# Nanobody substitutions at the helical face of a fungal HPt domain

The target was an HPt domain-containing protein from Pezizomycotina, possibly represented here by a single domain.

Target sequence: MDDDEEEREFSKSIVFGFFEQAEQTFEEMKEALDKSDLAALASLGHFLKGSSATLGLTKVKDSCERIQHFGQKKDESGTVDEPDAAVCLKRIRETLKEVKEQYQEVEGVLRKFYA

Starting nanobody: QVQLVESGGGLVQAGGSLRLSCAASGAISSIKAMTWFRQAPGKEREFVAAVQKKDDKTTYLPSVKGRFTISRDNAKNTVYLQMSSLKPEDTAVYYCGGHKRPNFYFPYFVAYWGQGTQVTVSS

Structure prediction before any mutation:
């Protein structure tokens, strides 16, 4: 069996699985924002951070980490408390716009690579 | 919570076969995919095979494709790994993983681990 072809199909499966999970996670984040659910946002940020990290998508990973920290009522760095939930929600909303843009750019590149 | 119990490991000669089992119990409705990972001495835990609950779609590490088969028995809440044409490099502790999301290639995403079962392939 052709090892290069199998390796490409395996990596494509990983990447396209990530696209599916990222799109679902963005929708869940929007729903959590509508409900002001910081705990859910922290959990969703943590999940997508991990997914992005395994693919080396540094910008997306860093933005998701910020969402995780804000959902935990921390500042951007995760080391200083931010007790005002409204501030946390505002920062998450802004960061979600950024991460969607970063994601769409990477998605376009990767879809062309595997086309 | 979910509990995963592996069995079926052992010592086998190169070219031989083994069937691993992973019995799941507890709040298993949250599980969307089941996996096998393995860890050889001195190496990181690596993905071996996955099966998705929704459509029984399977995925394999390329080096085991054609030799290993993952399958499910819904009635028993059990996942199997049929291993054939075993090689010394397949020697590892094999772990069953349960996943709440179908992102199953990396240990980071495993929600529930079994304790592992040793597979040793001698030449």
């Amino acid at each position: 069996m052709d090892d290069d072809e199998e390796e490409r199909e395996f990596s494509k499966s990983i990447v396209f699985g990530f696209f599916e999970q990222a799109e679902q996670t963005f929708e869940e984040m929007k729903e959590a924002l509508d409900k002001s659910d910081l705990a859910a946002l922290a959990s969703l940020g943590h999940f997508l951070k991990g997914s992005s990290a395994t693919l080396g998508l540094t910008k997306v990973k860093d933005s998701c980490e910020r969402i995780q920290h804000f959902g935990q009522k921390k500042d951007e760095s995760g080391t200083v408390d931010e007790p005002d939930a409204a501030v946390c929600l505002k920062r998450i909303r802004e960061t979600l716009k950024e991460v969607k843009e970063q994601y769409q750019e990477v998605e376009g590149v990767l879809r062309k690579f595997y086309a | 919570q979910v509990q995963l119990v592996e069995s079926g490991g052992g010592l086998v000669q190169a070219g031989g076969s083994l069937r691993l089992s992973c019995a799941a119990s507890g709040a298993i409705s949250s599980i969307k995919a089941m996996t096998w990972f393995r860890q050889a001495p001195g190496k990181e835990r690596e993905f071996v095979a996955a099966v998705q609950k929704k459509d029984d779609k399977t995925t394999y590490l390329p080096s085991v494709k054609g030799r290993f088969t993952i399958s499910r028995d819904n009635a028993k809440n059990t996942v199997y790994l049929q291993m054939s044409s075993l090689k010394p490099e397949d020697t590892a502790v094999y772990y069953c993983g349960g996943h709440k999301r179908p992102n199953f290639y990396f240990p980071y995403f495993v929600a529930y681990w079994g304790q592992g079962t040793q597979v040793t392939v001698s030449s």

The site lay on target helices, where hydrophobic Phe10, Ile14, Phe18, Phe47 and Leu55 were accompanied by small or polar residues, including Ser13, Glu20, Gln21, Gln24, Gly50, Ser51 and Thr54. All complexes were modelled, and all binding outcomes were predicted from them rather than measured.

Numbering runs sequentially along each chain, without an antibody scheme. Each variant was built on and compared with the working design, the best found up to that point.

## The CDR3 loop

The first variant put proline in place of Asn103, in the binder's third complementarity-determining region (CDR3), and predicted binding was weaker. Proline restricts the backbone, but neither this variant nor the starting nanobody could be placed reliably on the target, so the cause remained unclear.

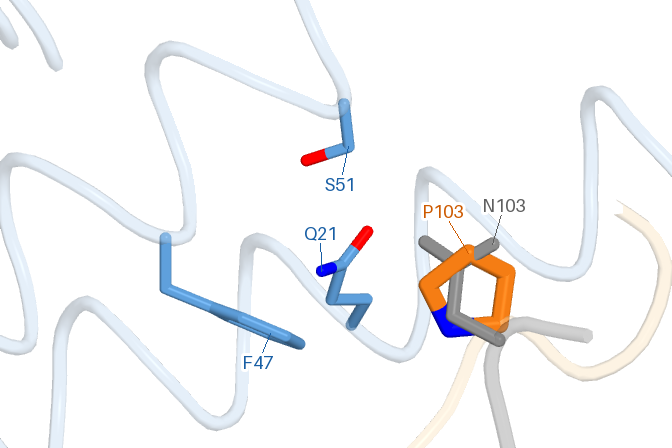
Proline (orange) in place of binder Asn103 (gray), with target Gln21, Phe47 and Ser51 (blue). Only one of the repeated predictions is pictured each time, with dashes for its possible hydrogen bonds; a bond that most other predictions lack is treated as absent in the text.

Isoleucine in place of Arg101, with asparagine in place of both Tyr105 and Tyr108, gave a predicted loss. The loop gave up a charge and two aromatic rings, and its placement stayed uncertain.

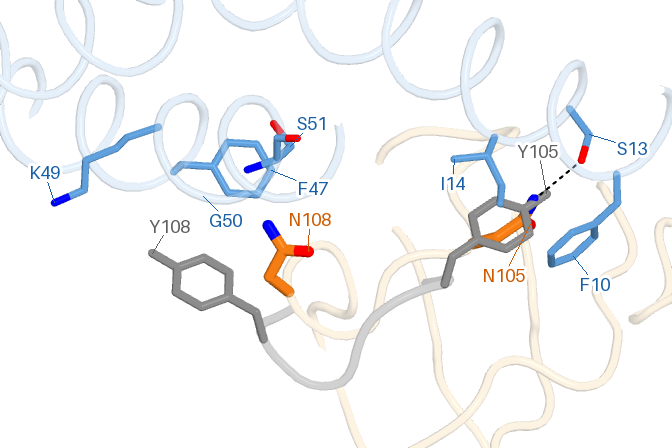
Asparagine in place of Tyr105 and Tyr108, with target Phe10, Ile14 and Phe47.

Serine in place of Asn103 and glutamine in place of Tyr105 were predicted to diminish binding. These polar side chains yielded no dependable contacts to interpret.

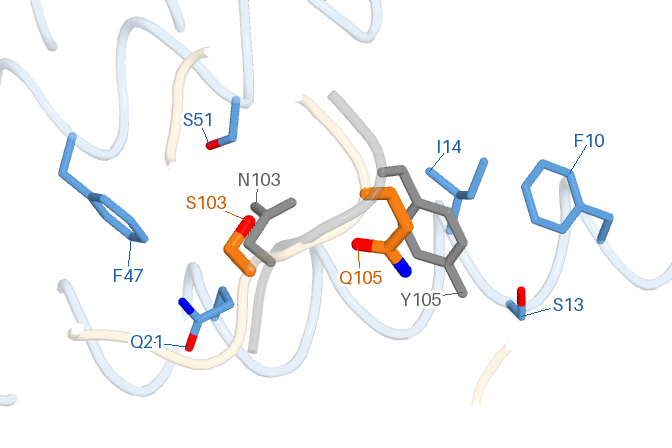
The Ser103 and Gln105 substitutions, with target Phe10, Ile14 and Gln21.

With tyrosine in place of Arg101, arginine in place of Tyr108 and proline in place of Phe109, predicted affinity was lower. The positive charge moved along the loop, but the binding mode remained unresolved.

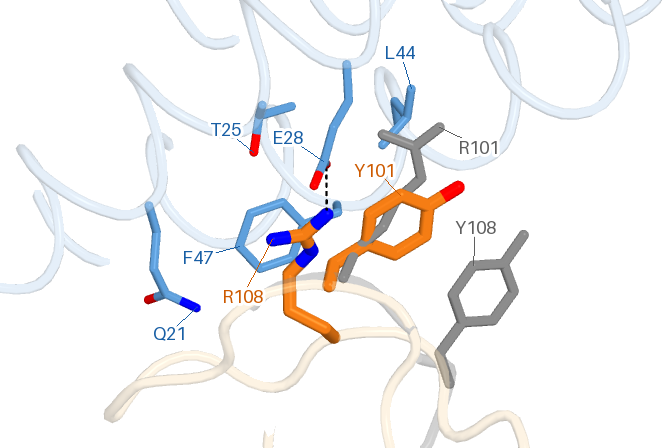
The Tyr101 and Arg108 substitutions, with target Glu28 and Phe47 and the old binder laid onto the new pose.

A variant with histidine in place of Arg101 and leucine in place of Asn103 was expected to be a weaker binder. It too lacked a trustworthy orientation, and the starting nanobody remained the working design.

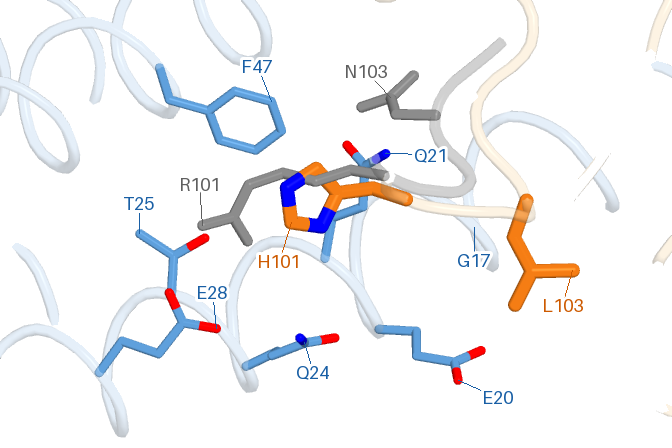
The His101 and Leu103 substitutions, with target Gln21, Glu28 and Phe47.

## CDR2 and target Glu20

Arginine in place of Gln52, in CDR2, was predicted to boost binding and was carried forward. Arg52 only grazed target Glu20, although attraction between their opposite charges may have helped. The complex could now be modelled with confidence, with CDR3 lying against the helices.

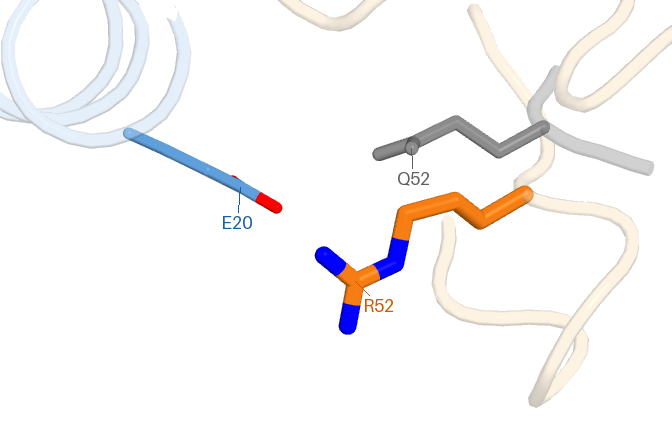
Arginine in place of Gln52, with target Glu20.

## The loops across the helical face

Histidine in place of Asn103 and phenylalanine in place of Tyr105 lowered predicted affinity. In the working design, Asn103 hydrogen-bonded to target Gln21, while Tyr105 rested against target Phe10, Ser13 and Ile14. The variant had no reliable placement, and neither substitution could be blamed separately.

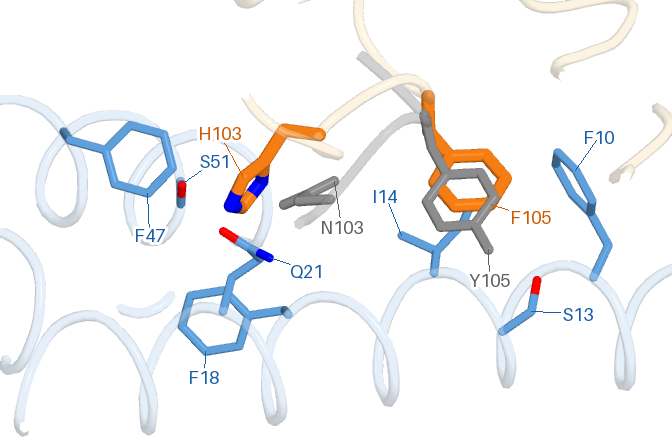
The His103 and Phe105 substitutions, with target Phe10, Ile14 and Gln21.

Asparagine in place of Arg101, with phenylalanine in place of both Asn103 and Tyr105, produced a large predicted loss. Arg101 had formed a salt bridge with target Glu28 and contacted target Phe47. Removing that bridge along with the Asn103 hydrogen bond may explain why the orientation became uncertain.

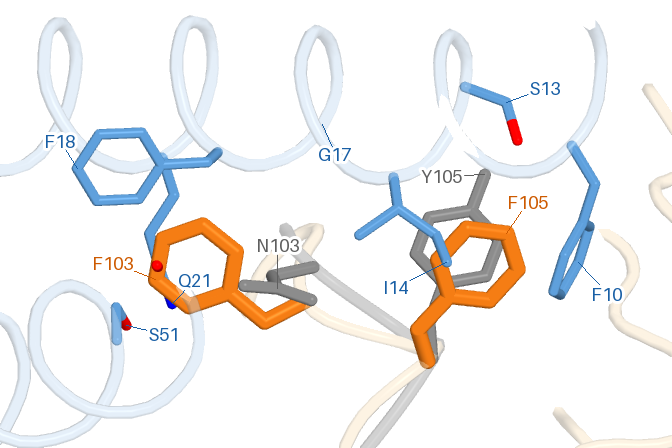
The Phe103 and Phe105 substitutions laid onto the earlier design's pose, with target Phe10, Phe18 and Gln21.

Predicted binding was weaker with glutamate in place of Arg52, asparagine in place of His99 and tyrosine in place of Phe109. His99 had made no persistent contact, whereas Phe109 had covered target Phe47, Gly50 and Ser51. Repulsion from target Glu20 or a poorly accommodated hydroxyl was plausible, but the model was too uncertain to distinguish them.

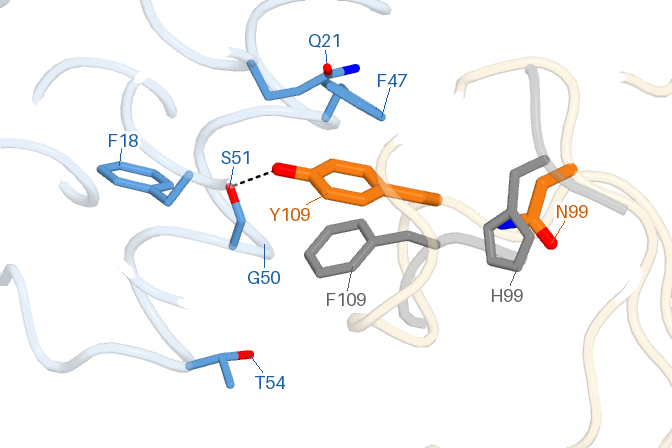
The Asn99 and Tyr109 substitutions, with target Phe47, Gly50 and Ser51.

Methionine in place of Tyr105 made predicted binding much weaker, and the complex lost its defined arrangement. The target patch of Phe10, Ser13 and Ile14 apparently suited a flat ring better than a flexible hydrophobic chain.

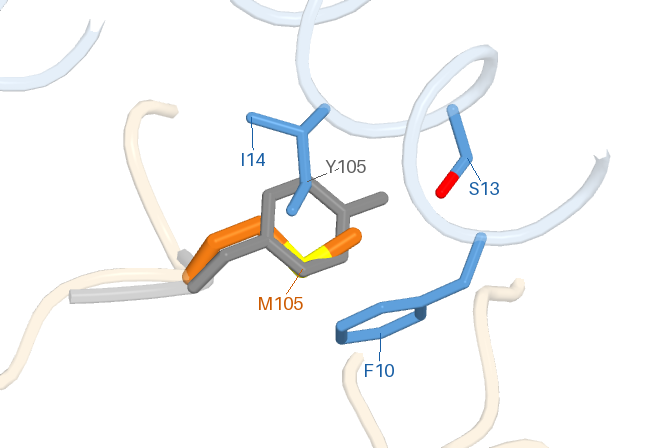
Methionine in place of Tyr105, with target Phe10, Ser13 and Ile14.

Tyrosine in place of both Arg52 and Arg101, with serine in place of Phe106, was predicted to diminish binding sharply. No convincing placement survived. The variant lacked two positive charges that had faced target glutamates and a ring that had met target Ile14 and Thr54, any of which could have mattered.

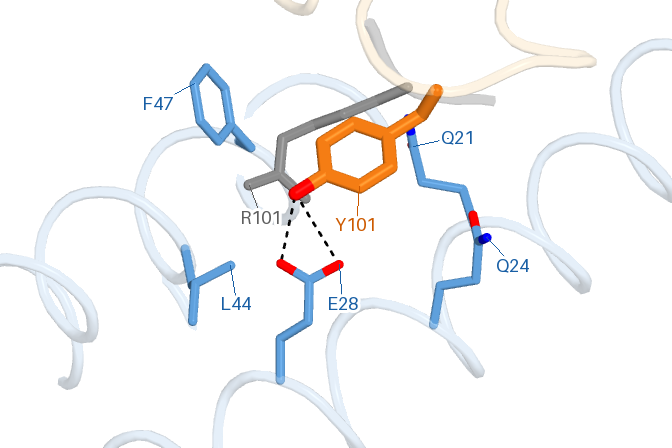
Tyrosine in place of Arg101, with target Gln21, Glu28 and Phe47.

Aspartate in place of Ala111 left predicted affinity essentially unchanged and was not retained. Neither side chain steadily engaged the target from this CDR3 position. Elsewhere, binder Pro102 lost contacts while Asn103 and Phe104 gained some, including a hydrogen bond from Asn103 to target Glu20, perhaps in compensation.

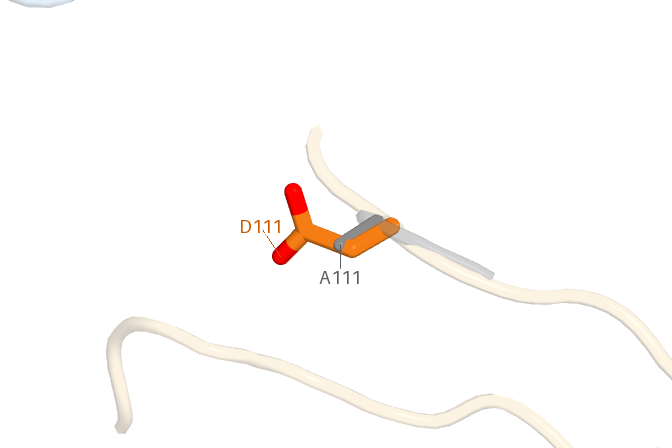
Aspartate in place of Ala111, with no target residue close enough to draw.

Proline in place of Tyr105 brought a predicted loss. The binder could no longer be positioned with confidence, again consistent with a need for an aromatic ring against target Phe10 and Ile14, although backbone restriction may have contributed.

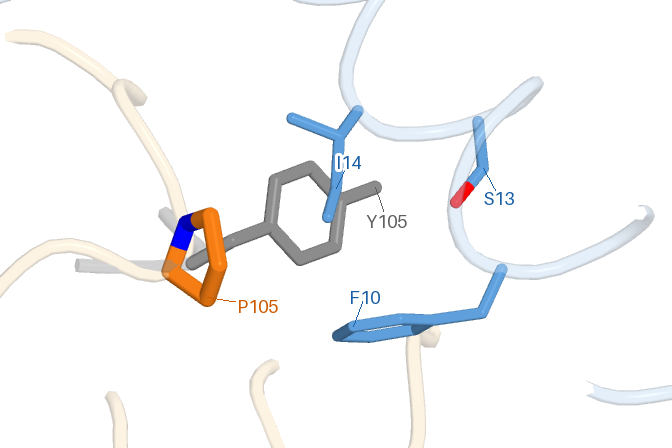
Proline in place of Tyr105, with target Phe10, Ser13 and Ile14.

## The surface around target Phe18 and Gln21

Asparagine in place of Arg101, leucine in place of Pro102 and phenylalanine in place of Asn103 gave a large predicted gain, and all three entered the working design. Whereas Asn103 had bonded to target Gln21, Phe103 nestled against target Phe18, Ser51, Thr54 and Leu55, plausibly burying hydrophobic surface. Leu102 preserved proline's contact with target Glu20 and its backbone hydrogen bond to target Gln21. Asn101 lay against target Gln21 and Phe47, without the former salt bridge.

Elsewhere, binder Lys32 gained a hydrogen bond to target Gln24 and Tyr105 gained one to the backbone of target Ser13, while Tyr108 lost one to target His46. Asn101 and Phe103 had earlier fared badly alongside Pro102 and Phe105. Replacing the proline may therefore have let the loop seat its new ring, but no variant isolated that effect.

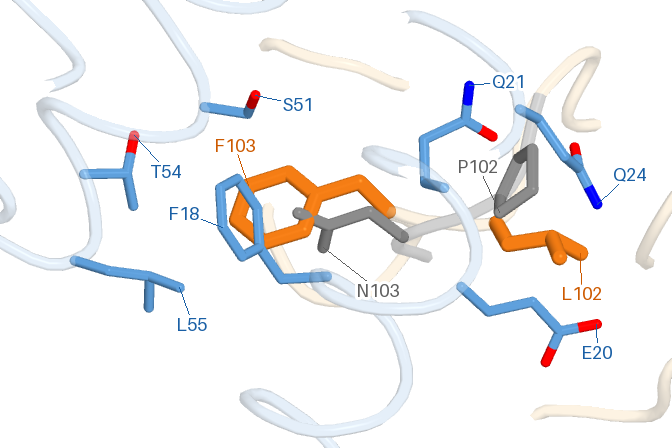
The Leu102 and Phe103 substitutions, with target Phe18, Glu20, Thr54 and Leu55.

With arginine in place of Lys32, asparagine in place of Thr59 and tyrosine in place of Phe103, predicted affinity was lower. In CDR1, Arg32 merely brushed target Gln21 and Gln24, losing lysine's hydrogen bond. In CDR2, Asn59 exchanged threonine's contact with target Phe10 for a marginal one with target Ser13. Tyr103 hydrogen-bonded to target Thr54 and reached target Ile14 and Gln21, but no longer met Leu55. The new contacts apparently did not offset the losses.

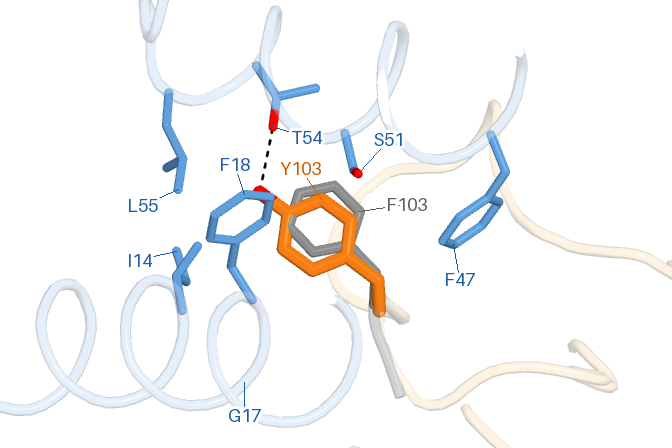
Tyrosine in place of Phe103, with target Ile14, Phe18, Thr54 and Leu55.

A variant carrying threonine in place of Phe103 and leucine in place of Tyr105 was expected to be a much weaker binder. Its orientation was uncertain, possibly because smaller side chains could not replace the rings over target Phe18 and Phe10.

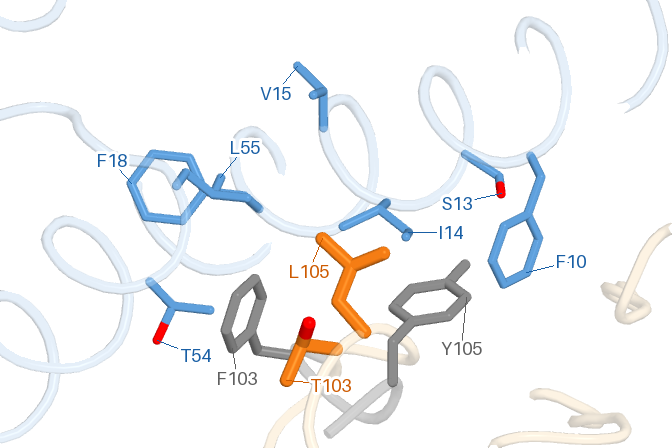
The Thr103 and Leu105 substitutions laid onto the earlier design's pose, with target Phe10, Ile14 and Phe18.

## The patches around target Phe47 and Phe10

Leucine in place of Phe109 greatly lowered predicted affinity. Leucine still met target Phe47 and Ser51 but lost Gly50, where the absence of a side chain may let a flat ring lie close to the helix. Binder Tyr108 now reached that glycine, but the Phe103 contacts shifted and Lys32 lost its hydrogen bond to target Gln24. Phe109 was retained.

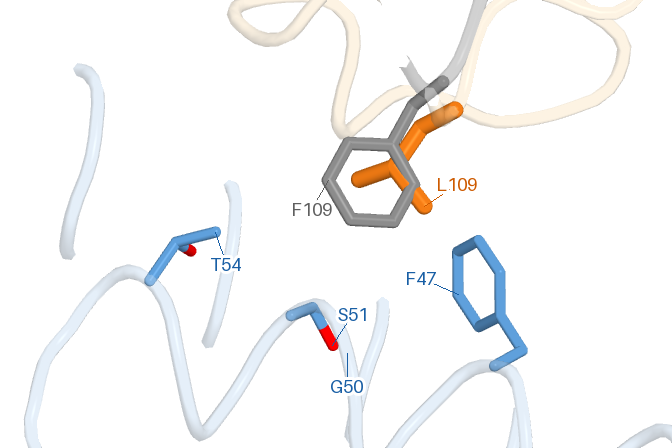
Leucine in place of Phe109, with target Phe47, Gly50, Ser51 and Thr54.

With phenylalanine in place of Tyr105 and glutamate in place of Tyr108, predicted binding was stronger, and both were kept. Phe105 still covered target Phe10, Ser13 and Ile14 without the hydrogen bond to Ser13, suggesting that the ring mattered more than the hydroxyl. Tyr108 had only skimmed target His46, and Glu108 made no lasting contact. These contacts did not explain the gain or assign it to either substitution.

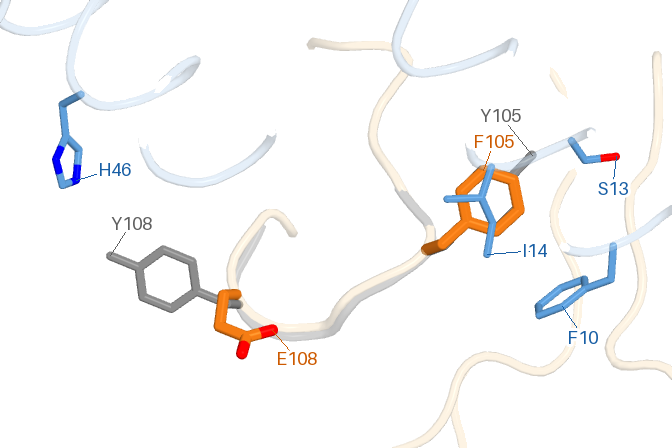
The Phe105 and Glu108 substitutions, with target Phe10, Ser13, Ile14 and His46.

## The assembled interface

This last variant was the best overall, with a confidently modelled interface and much higher predicted affinity than the starting nanobody. It carried the new residues Arg52, Asn101, Leu102, Phe103, Phe105 and Glu108.

Final nanobody: QVQLVESGGGLVQAGGSLRLSCAASGAISSIKAMTWFRQAPGKEREFVAAVRKKDDKTTYLPSVKGRFTISRDNAKNTVYLQMSSLKPEDTAVYYCGGHKNLFFFFPEFVAYWGQGTQVTVSS

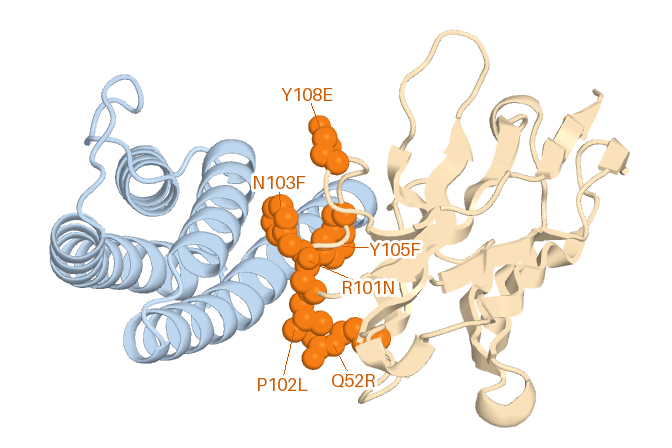
The final complex, with the target pale blue, the binder pale orange and side chains differing from the start as orange spheres.

The predictions favored a CDR3 that laid aromatic rings across the helices: Phe103 against target Phe18, Phe47 and Leu55; Phe105 against target Phe10 and Ile14; Phe106 against target Ile14 and Thr54; and Phe109 over target Phe47, Gly50 and Ser51. Single substitutions supported rings at positions 105 and 109 most directly. Phe103 was favored in company with Asn101 and Leu102, and Phe106 was never changed alone.

Around this core, the favored model paired basic binder residues with polar target residues, through salt bridges from Arg52 to Glu20 and from Lys65 to Glu6, and a hydrogen bond from Lys32 to Gln24. Binder Thr59 and the binder's framework residues Phe47, Leu61 and Pro62 also gathered around target Phe10.

The predictions argued against nonaromatic residues at binder positions 105 and 109 and, less conclusively, against combinations that removed Arg52, Lys32 or Phe103. They tolerated acidic side chains at positions 108 and 111, where these made no sustained contact with the target.